User: The target is a bacterial molybdopterin synthase sulfur carrier subunit: MGRQHAPRAHRRRARARGGLVAVLRLFASAREAAGTARDEIPGGTVDAVLDVARQRYGDGFAAVLDTCRVWVNGEPADGGDAVGADDEVAVLPPVSGGA

The starting minibinder is: SREEELEKLKEKMEWLKEYAESLTFEQLAEIAKEDDGGRLFRTKDGFEGYFILRDENTVELIAKAPNGEEEAEEIRKAQ

Predicted starting complex, target first:
Amino acid sequence: MGRQHAPRAHRRRARARGGLVAVLRLFASAREAAGTARDEIPGGTVDAVLDVARQRYGDGFAAVLDTCRVWVNGEPADGGDAVGADDEVAVLPPVSGGA
Amino acid sequence: SREEELEKLKEKMEWLKEYAESLTFEQLAEIAKEDDGGRLFRTKDGFEGYFILRDENTVELIAKAPNGEEEAEEIRKAQ
């Protein structure tokens, strides 16, 4: 019996590298510090995305970012969490309480 | 349980209120207009939060639970 399997082993690009770009959404004072409400940033982790944002927008933005909560698709996120295509990384300036 | 979902719904509304209080009305209205239908978040367990611009002086905060229950609160522009 011939065995045939895996189509040309196309590594589902979204899982490899090409799918690790995220949409950055910037609210309130983070938007003002960056000068834009939205950007696309290749990354792989939340921290990688935020590091690119710091480089793009400069020290004023970086200072605001240090006070913000960061969510991925509406959930609190850790810096090591993976993000990819169609994920939204939201930078939400100071709110009291809650996770 | 339904009690757990109601408690979480209240938590989401409290967060929306706290965040809205940190914004000017103009910022609040701009967020309500820019995000697809005013959605600020959708959690992994299905809770959603929205800012909805009702008129030029009123934004409504809406928290929705995955079971369809909602809480709503109005923020009116200060005089």

Where do they meet?

Expert: The binder's first helix lies against the target's Trp71, Leu92 and Val95, and its second against Phe27, Arg31 and Glu32. A binder loop and strand reach the target's Arg25, Glu88 and Trp71. Every structure and binding outcome here is a computational prediction, with nothing measured.

User: The first step changes the binder's leucine 23 to tyrosine and lysine 44 to histidine. Does it bind better or worse?

Expert: Worse; predicted binding drops. These loop residues originally graze the target's Ala28 and rest on its Glu75, respectively. The variant has no reliable placement, so the cause is unclear. The start remains the working design.

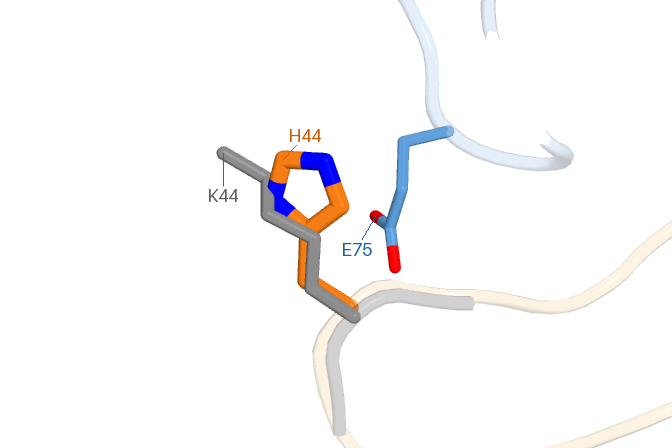
Lysine 44 to histidine near target Glu75, overlaid on the earlier pose, with the old side chain gray, the new orange and target residues blue. Here and below, any dashes link polar atoms that lie close in one sampled model; the text counts only contacts that most of the models share.

User: Would glutamate 18 to tyrosine with aspartate 35 to phenylalanine beat the working design?

Expert: Probably not; they come out even in the predictions. Helix position 18 makes no lasting contact either way. Phe35 gives its loop a new contact with the target's Ala37, apparently too little to matter. Neither change is kept.

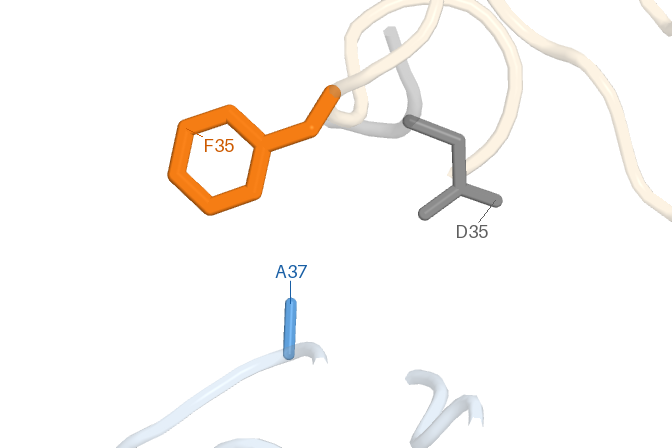
Aspartate 35 to phenylalanine near target Ala37, with the old binder overlaid on the new pose.

User: Do glutamate 18 to glycine and glutamate 30 to tyrosine make a stronger or weaker candidate?

Expert: Neither; it is modelled as equivalent. Gly18 just brushes the target's Arg69. In the second helix, Tyr30 packs against and hydrogen-bonds to the target's Arg31, which glutamate only skims. The added contact brings no net gain, and both changes are dropped.

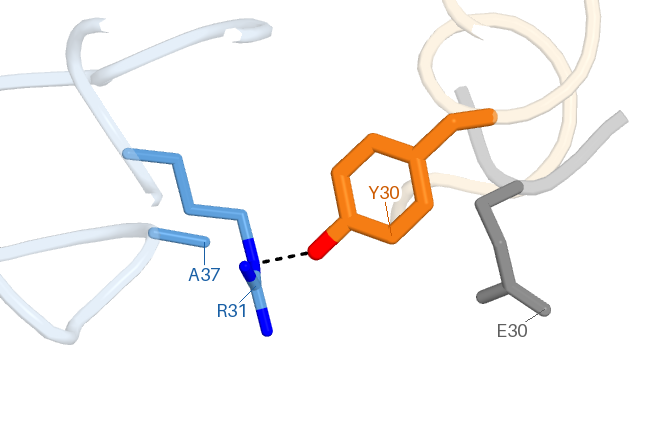
Glutamate 30 to tyrosine beside target Arg31 and Ala37.

User: Is isoleucine 31 to leucine better or worse?

Expert: Predicted binding is about the same. Both side chains reach from the second helix to the target's Phe27, suggesting that either hydrophobic shape suits the ring. Isoleucine stays.

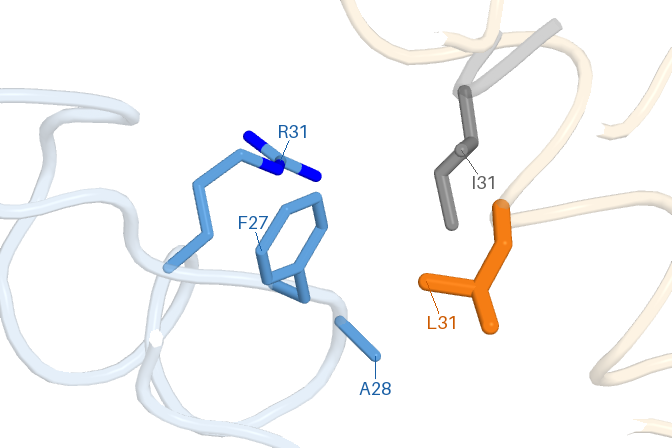
Isoleucine 31 to leucine with target Phe27, Ala28 and Arg31.

User: Would serine 22 to histidine come out ahead?

Expert: Most likely, yes, as predicted binding improves. Near the end of the first helix, serine hardly reaches the target's Pro94. His22 lies against the target's Val95, and their backbones hydrogen-bond. The larger side chain plausibly helps settle that loop against the binder. This becomes the working design.

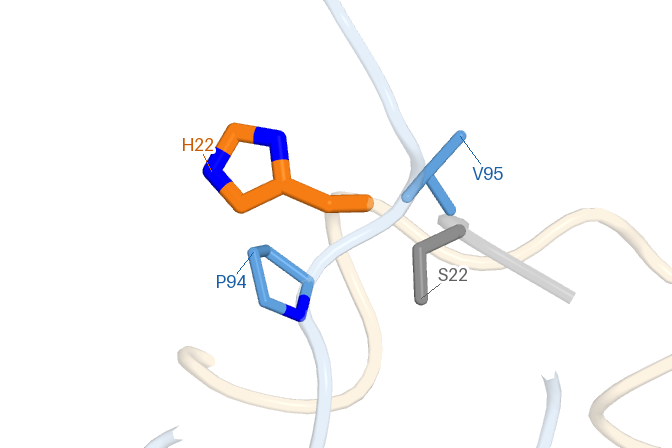
Serine 22 to histidine beside target Pro94 and Val95.

User: Are we stronger or weaker with glycine 37 to glutamine and leucine 40 to isoleucine?

Expert: Weaker, the predictions suggest. Loop residue Gly37 has no stable contact, and strand residue Leu40 only grazes the target's Arg25 and Phe27. The variant's position is uncertain, so contacts cannot explain the loss. The pair is set aside.

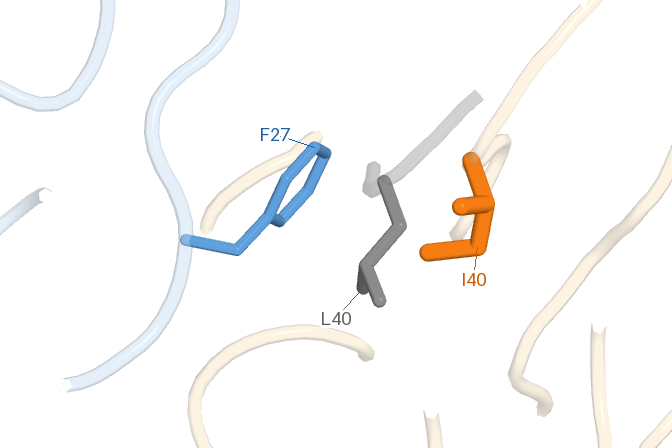
Leucine 40 to isoleucine near target Phe27.

User: How does binding respond to histidine 22 to leucine, leucine 23 to phenylalanine and glutamate 30 to glutamine?

Expert: It is predicted to fall sharply. In the working design, His22 and Leu23 both press on the target's Val95, and Glu30 forms a salt bridge with its Arg31. The variant finds no dependable pose. Disturbing both patches may be responsible, but no single change can be blamed, and none is kept.

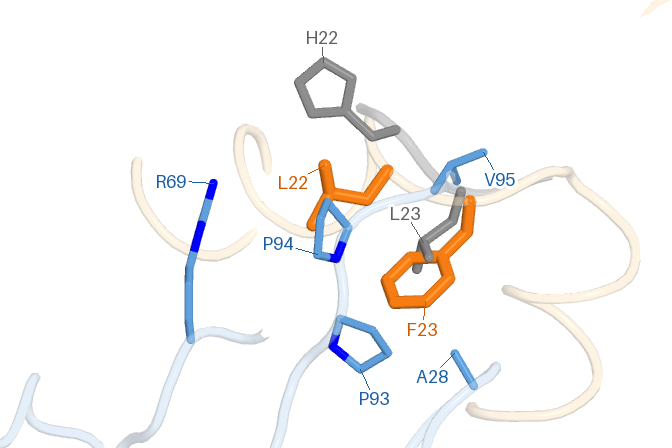
Histidine 22 to leucine and leucine 23 to phenylalanine, overlaid on the earlier pose near target Ala28, Pro94 and Val95.

User: Would glutamate 30 to arginine alone beat the working design?

Expert: Probably not; it falls far short in the predictions. Glu30 pairs with the target's Arg31, though it also sits near the target's negative Glu32. With arginine, no convincing arrangement emerges. Since neutral tyrosine is tolerated in an earlier step, the likely trouble is a positive charge facing Arg31. Glutamate stays.

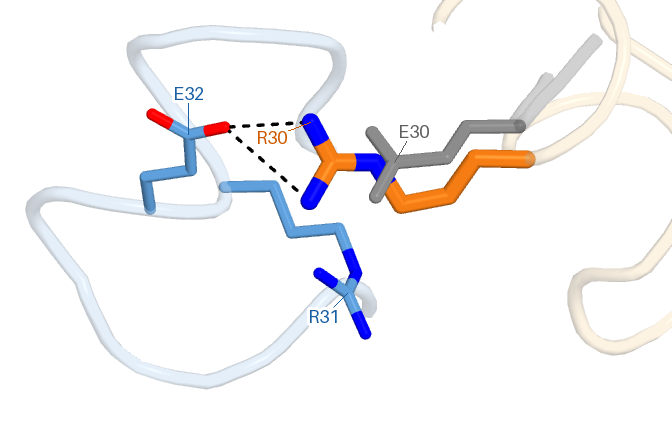
Glutamate 30 to arginine near target Arg31 and Glu32.

User: Do tryptophan 15 to arginine, glycine 37 to glutamine and lysine 77 to arginine strengthen or weaken it?

Expert: They are expected to strengthen it. From the first helix, Trp15 covers the target's Trp71, Gly74, Glu75 and Pro76. Arg15 still packs against Trp71 and Pro76, and its charged tip adds a salt bridge to Glu75. Binder Tyr19 also gains the target's Arg69 and Trp71, and binder Glu30 its Ala28. Positions 37 and 77 make no persistent contact, so Arg15 is a plausible contributor, though not isolated. All three carry forward.

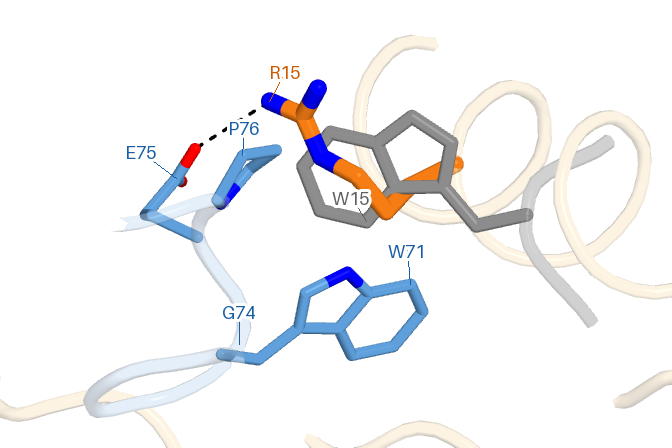
Tryptophan 15 to arginine among target Trp71, Gly74, Glu75 and Pro76.

User: Is it better or worse with arginine 15 to phenylalanine, glutamate 34 to leucine and phenylalanine 41 to methionine?

Expert: Much worse, by prediction. Phe15 loses all of arginine's steady contacts. In the second helix, Leu34 still meets the target's Phe27 but gives up the salt bridge to its Arg31 and the hydrogen bond to its Ala28 backbone. Met41 preserves the strand's contacts with the target's Trp71 and Gly74. Losing two charge pairs probably hurts, and the working design stands.

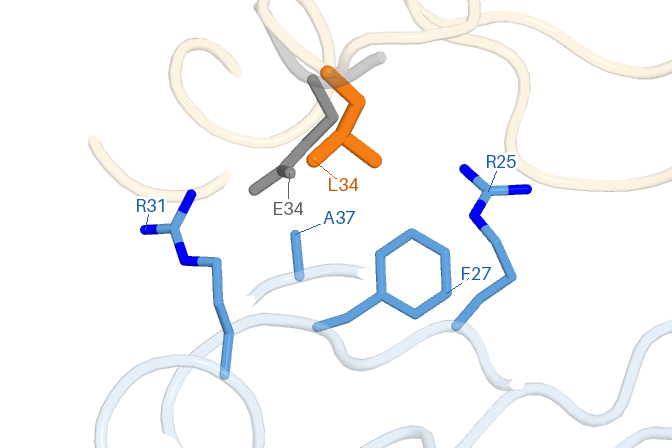
Glutamate 34 to leucine near target Phe27 and Arg31, with the old binder overlaid on the new pose.

User: Would leucine 40 to isoleucine win on its own?

Expert: Probably not; it is computed to bind less well. Leucine lightly touches the target's Arg25, Phe27, Trp71, Ala90 and Leu92, while isoleucine settles against Phe27 alone. That narrower reach may matter, but the contacts give no firm explanation. Leucine stays.

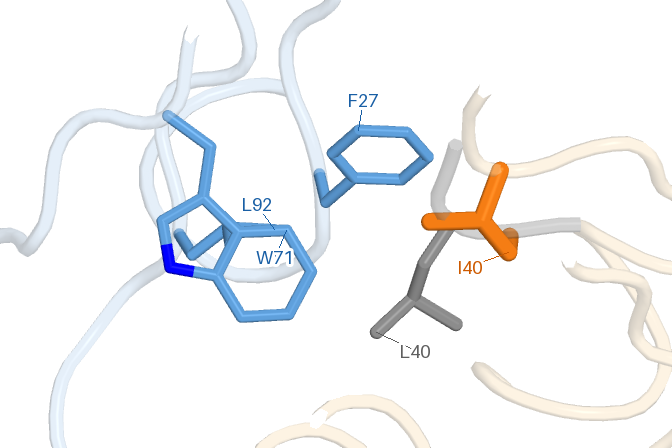
Leucine 40 to isoleucine with target Phe27, Trp71 and Leu92.

User: Does arginine 39 to isoleucine give a stronger or weaker candidate?

Expert: A far weaker one in the predictions. This loop position keeps its backbone hydrogen bond to the target's Arg25 but loses its salt bridge to the target's Glu88. Binder Arg42 takes over that pairing, yet binder Tyr19 and Glu34 lose contacts with the target's Pro93 and Phe27. Arg39 seems to hold the wider interface in position, despite the like charge of Arg25 nearby, and it stays.

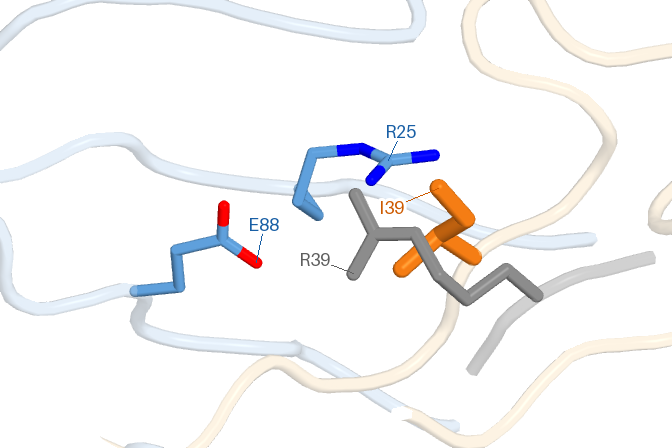
Arginine 39 to isoleucine near target Arg25 and Glu88.

User: Does binding rise or fall with glutamate 34 to aspartate, aspartate 36 to glutamate and leucine 40 to isoleucine?

Expert: Predicted binding rises. The shorter Asp34 retains the contacts with the target's Phe27, Ala28 and Arg31. Position 36 loses its salt bridge to the target's Arg25, but binder Asp35 picks it up, and Ile40's backbone hydrogen-bonds to Arg25. Since Ile40 alone does worse, its effect seems to depend on its neighbours. All three join the working design.

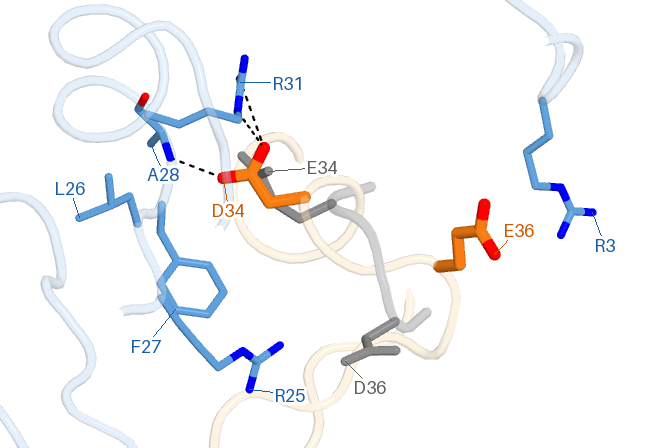
Glutamate 34 to aspartate and aspartate 36 to glutamate near target Arg25, Phe27, Ala28 and Arg31.

User: Would arginine 15 to alanine, glutamate 30 to glutamine and aspartate 35 to threonine do better?

Expert: Probably not; the modelled result is far worse. The changes remove salt bridges to the target's Glu75, Arg31 and Arg25, respectively, and little Ala15 scarcely reaches its Trp71. Thr35 meets the target's Phe27, but binder Asp34 loses that contact and Ile40 loses its hydrogen bond. The combined losses likely explain the drop, and nothing is kept.

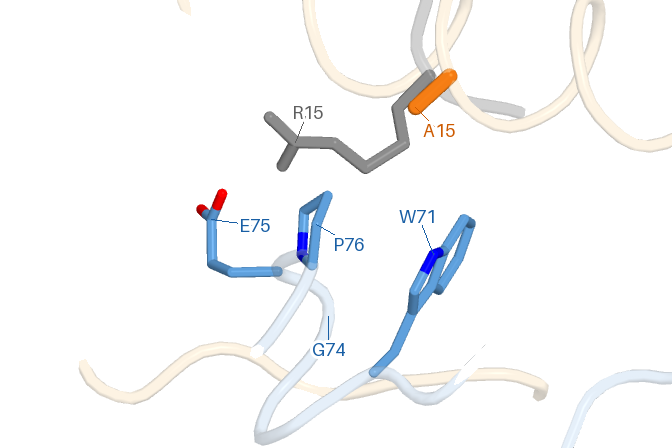
Arginine 15 to alanine beside target Trp71, Gly74, Glu75 and Pro76.

User: Is it stronger or weaker with glutamate 7 to arginine and threonine 43 to serine?

Expert: Stronger, according to the predictions. Helix position 7 has no lasting target contact in either form, and strand position 43 only brushes the target's Asn73 in both. The contacts do not account for the gain. Both changes carry forward.

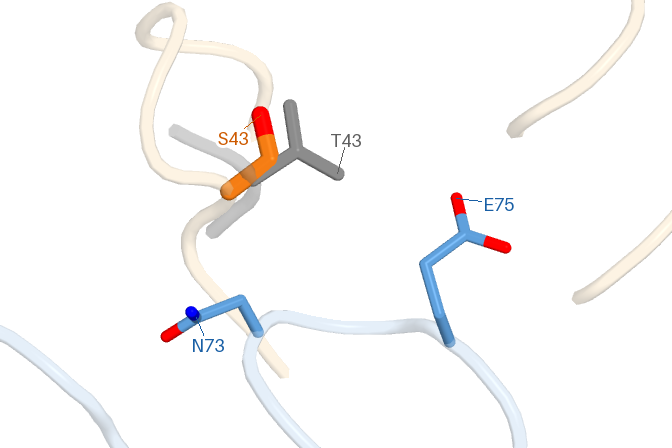
Threonine 43 to serine near target Asn73 and Glu75.

User: Does glutamine 27 to isoleucine bind better or worse?

Expert: Better; binding is expected to improve. From the second helix, glutamine only skims the target's Pro94, Val95 and Ser96. Isoleucine rests against its Pro93, and binder Tyr19 gains its Val95. This nonpolar fit apparently outweighs a lost salt bridge between binder Glu18 and target Arg69. The change is kept.

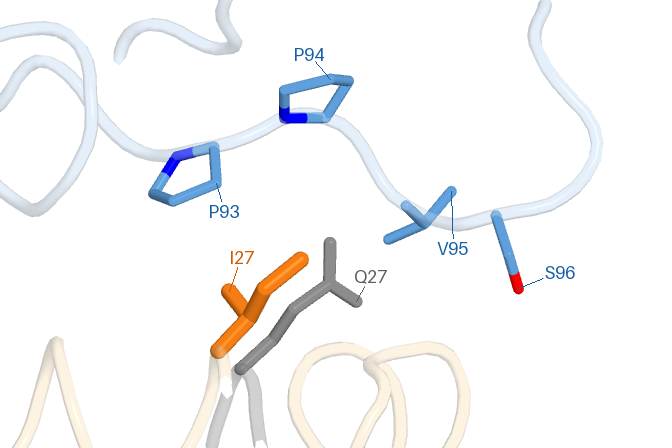
Glutamine 27 to isoleucine beside target Pro93, Pro94, Val95 and Ser96.

User: Which design is best overall?

Expert: That last one, with a confidently modelled interface and predicted binding far better than the start: SREEELRKLKEKMERLKEYAEHLTFEILAEIAKDDEQGRIFRSKDGFEGYFILRDENTVELIAKAPNGEEEAEEIRRAQ

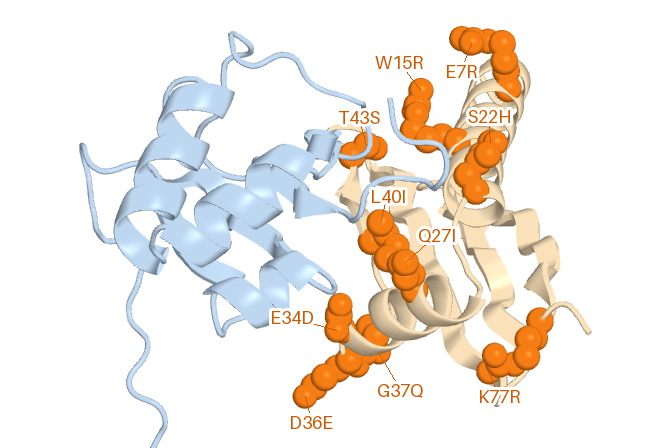
The final complex, with the target pale blue, the binder pale orange and side chains that differ from the start as orange spheres.

User: What does this target want from a binder?

Expert: The predictions favor nonpolar packing bordered by matched charges. Binder Tyr19 and Phe41 set aromatic rings against the target's Trp71. Binder His22 and Leu23 cover its Val95, while hydrophobic residues at 27 and 31 meet its Pro93 and Phe27. Around these, the predictions favor binder arginines at 15 and 39, facing the target's Glu75 and Glu88, and acidic residues at 34 and 35, facing its Arg31 and Arg25.

The clearest changes to avoid are arginine at binder position 30 and isoleucine in place of Arg39. Combinations that strip several salt bridges also fare badly in the predictions, and isoleucine at 40 is favored only alongside the changes at 34 and 36.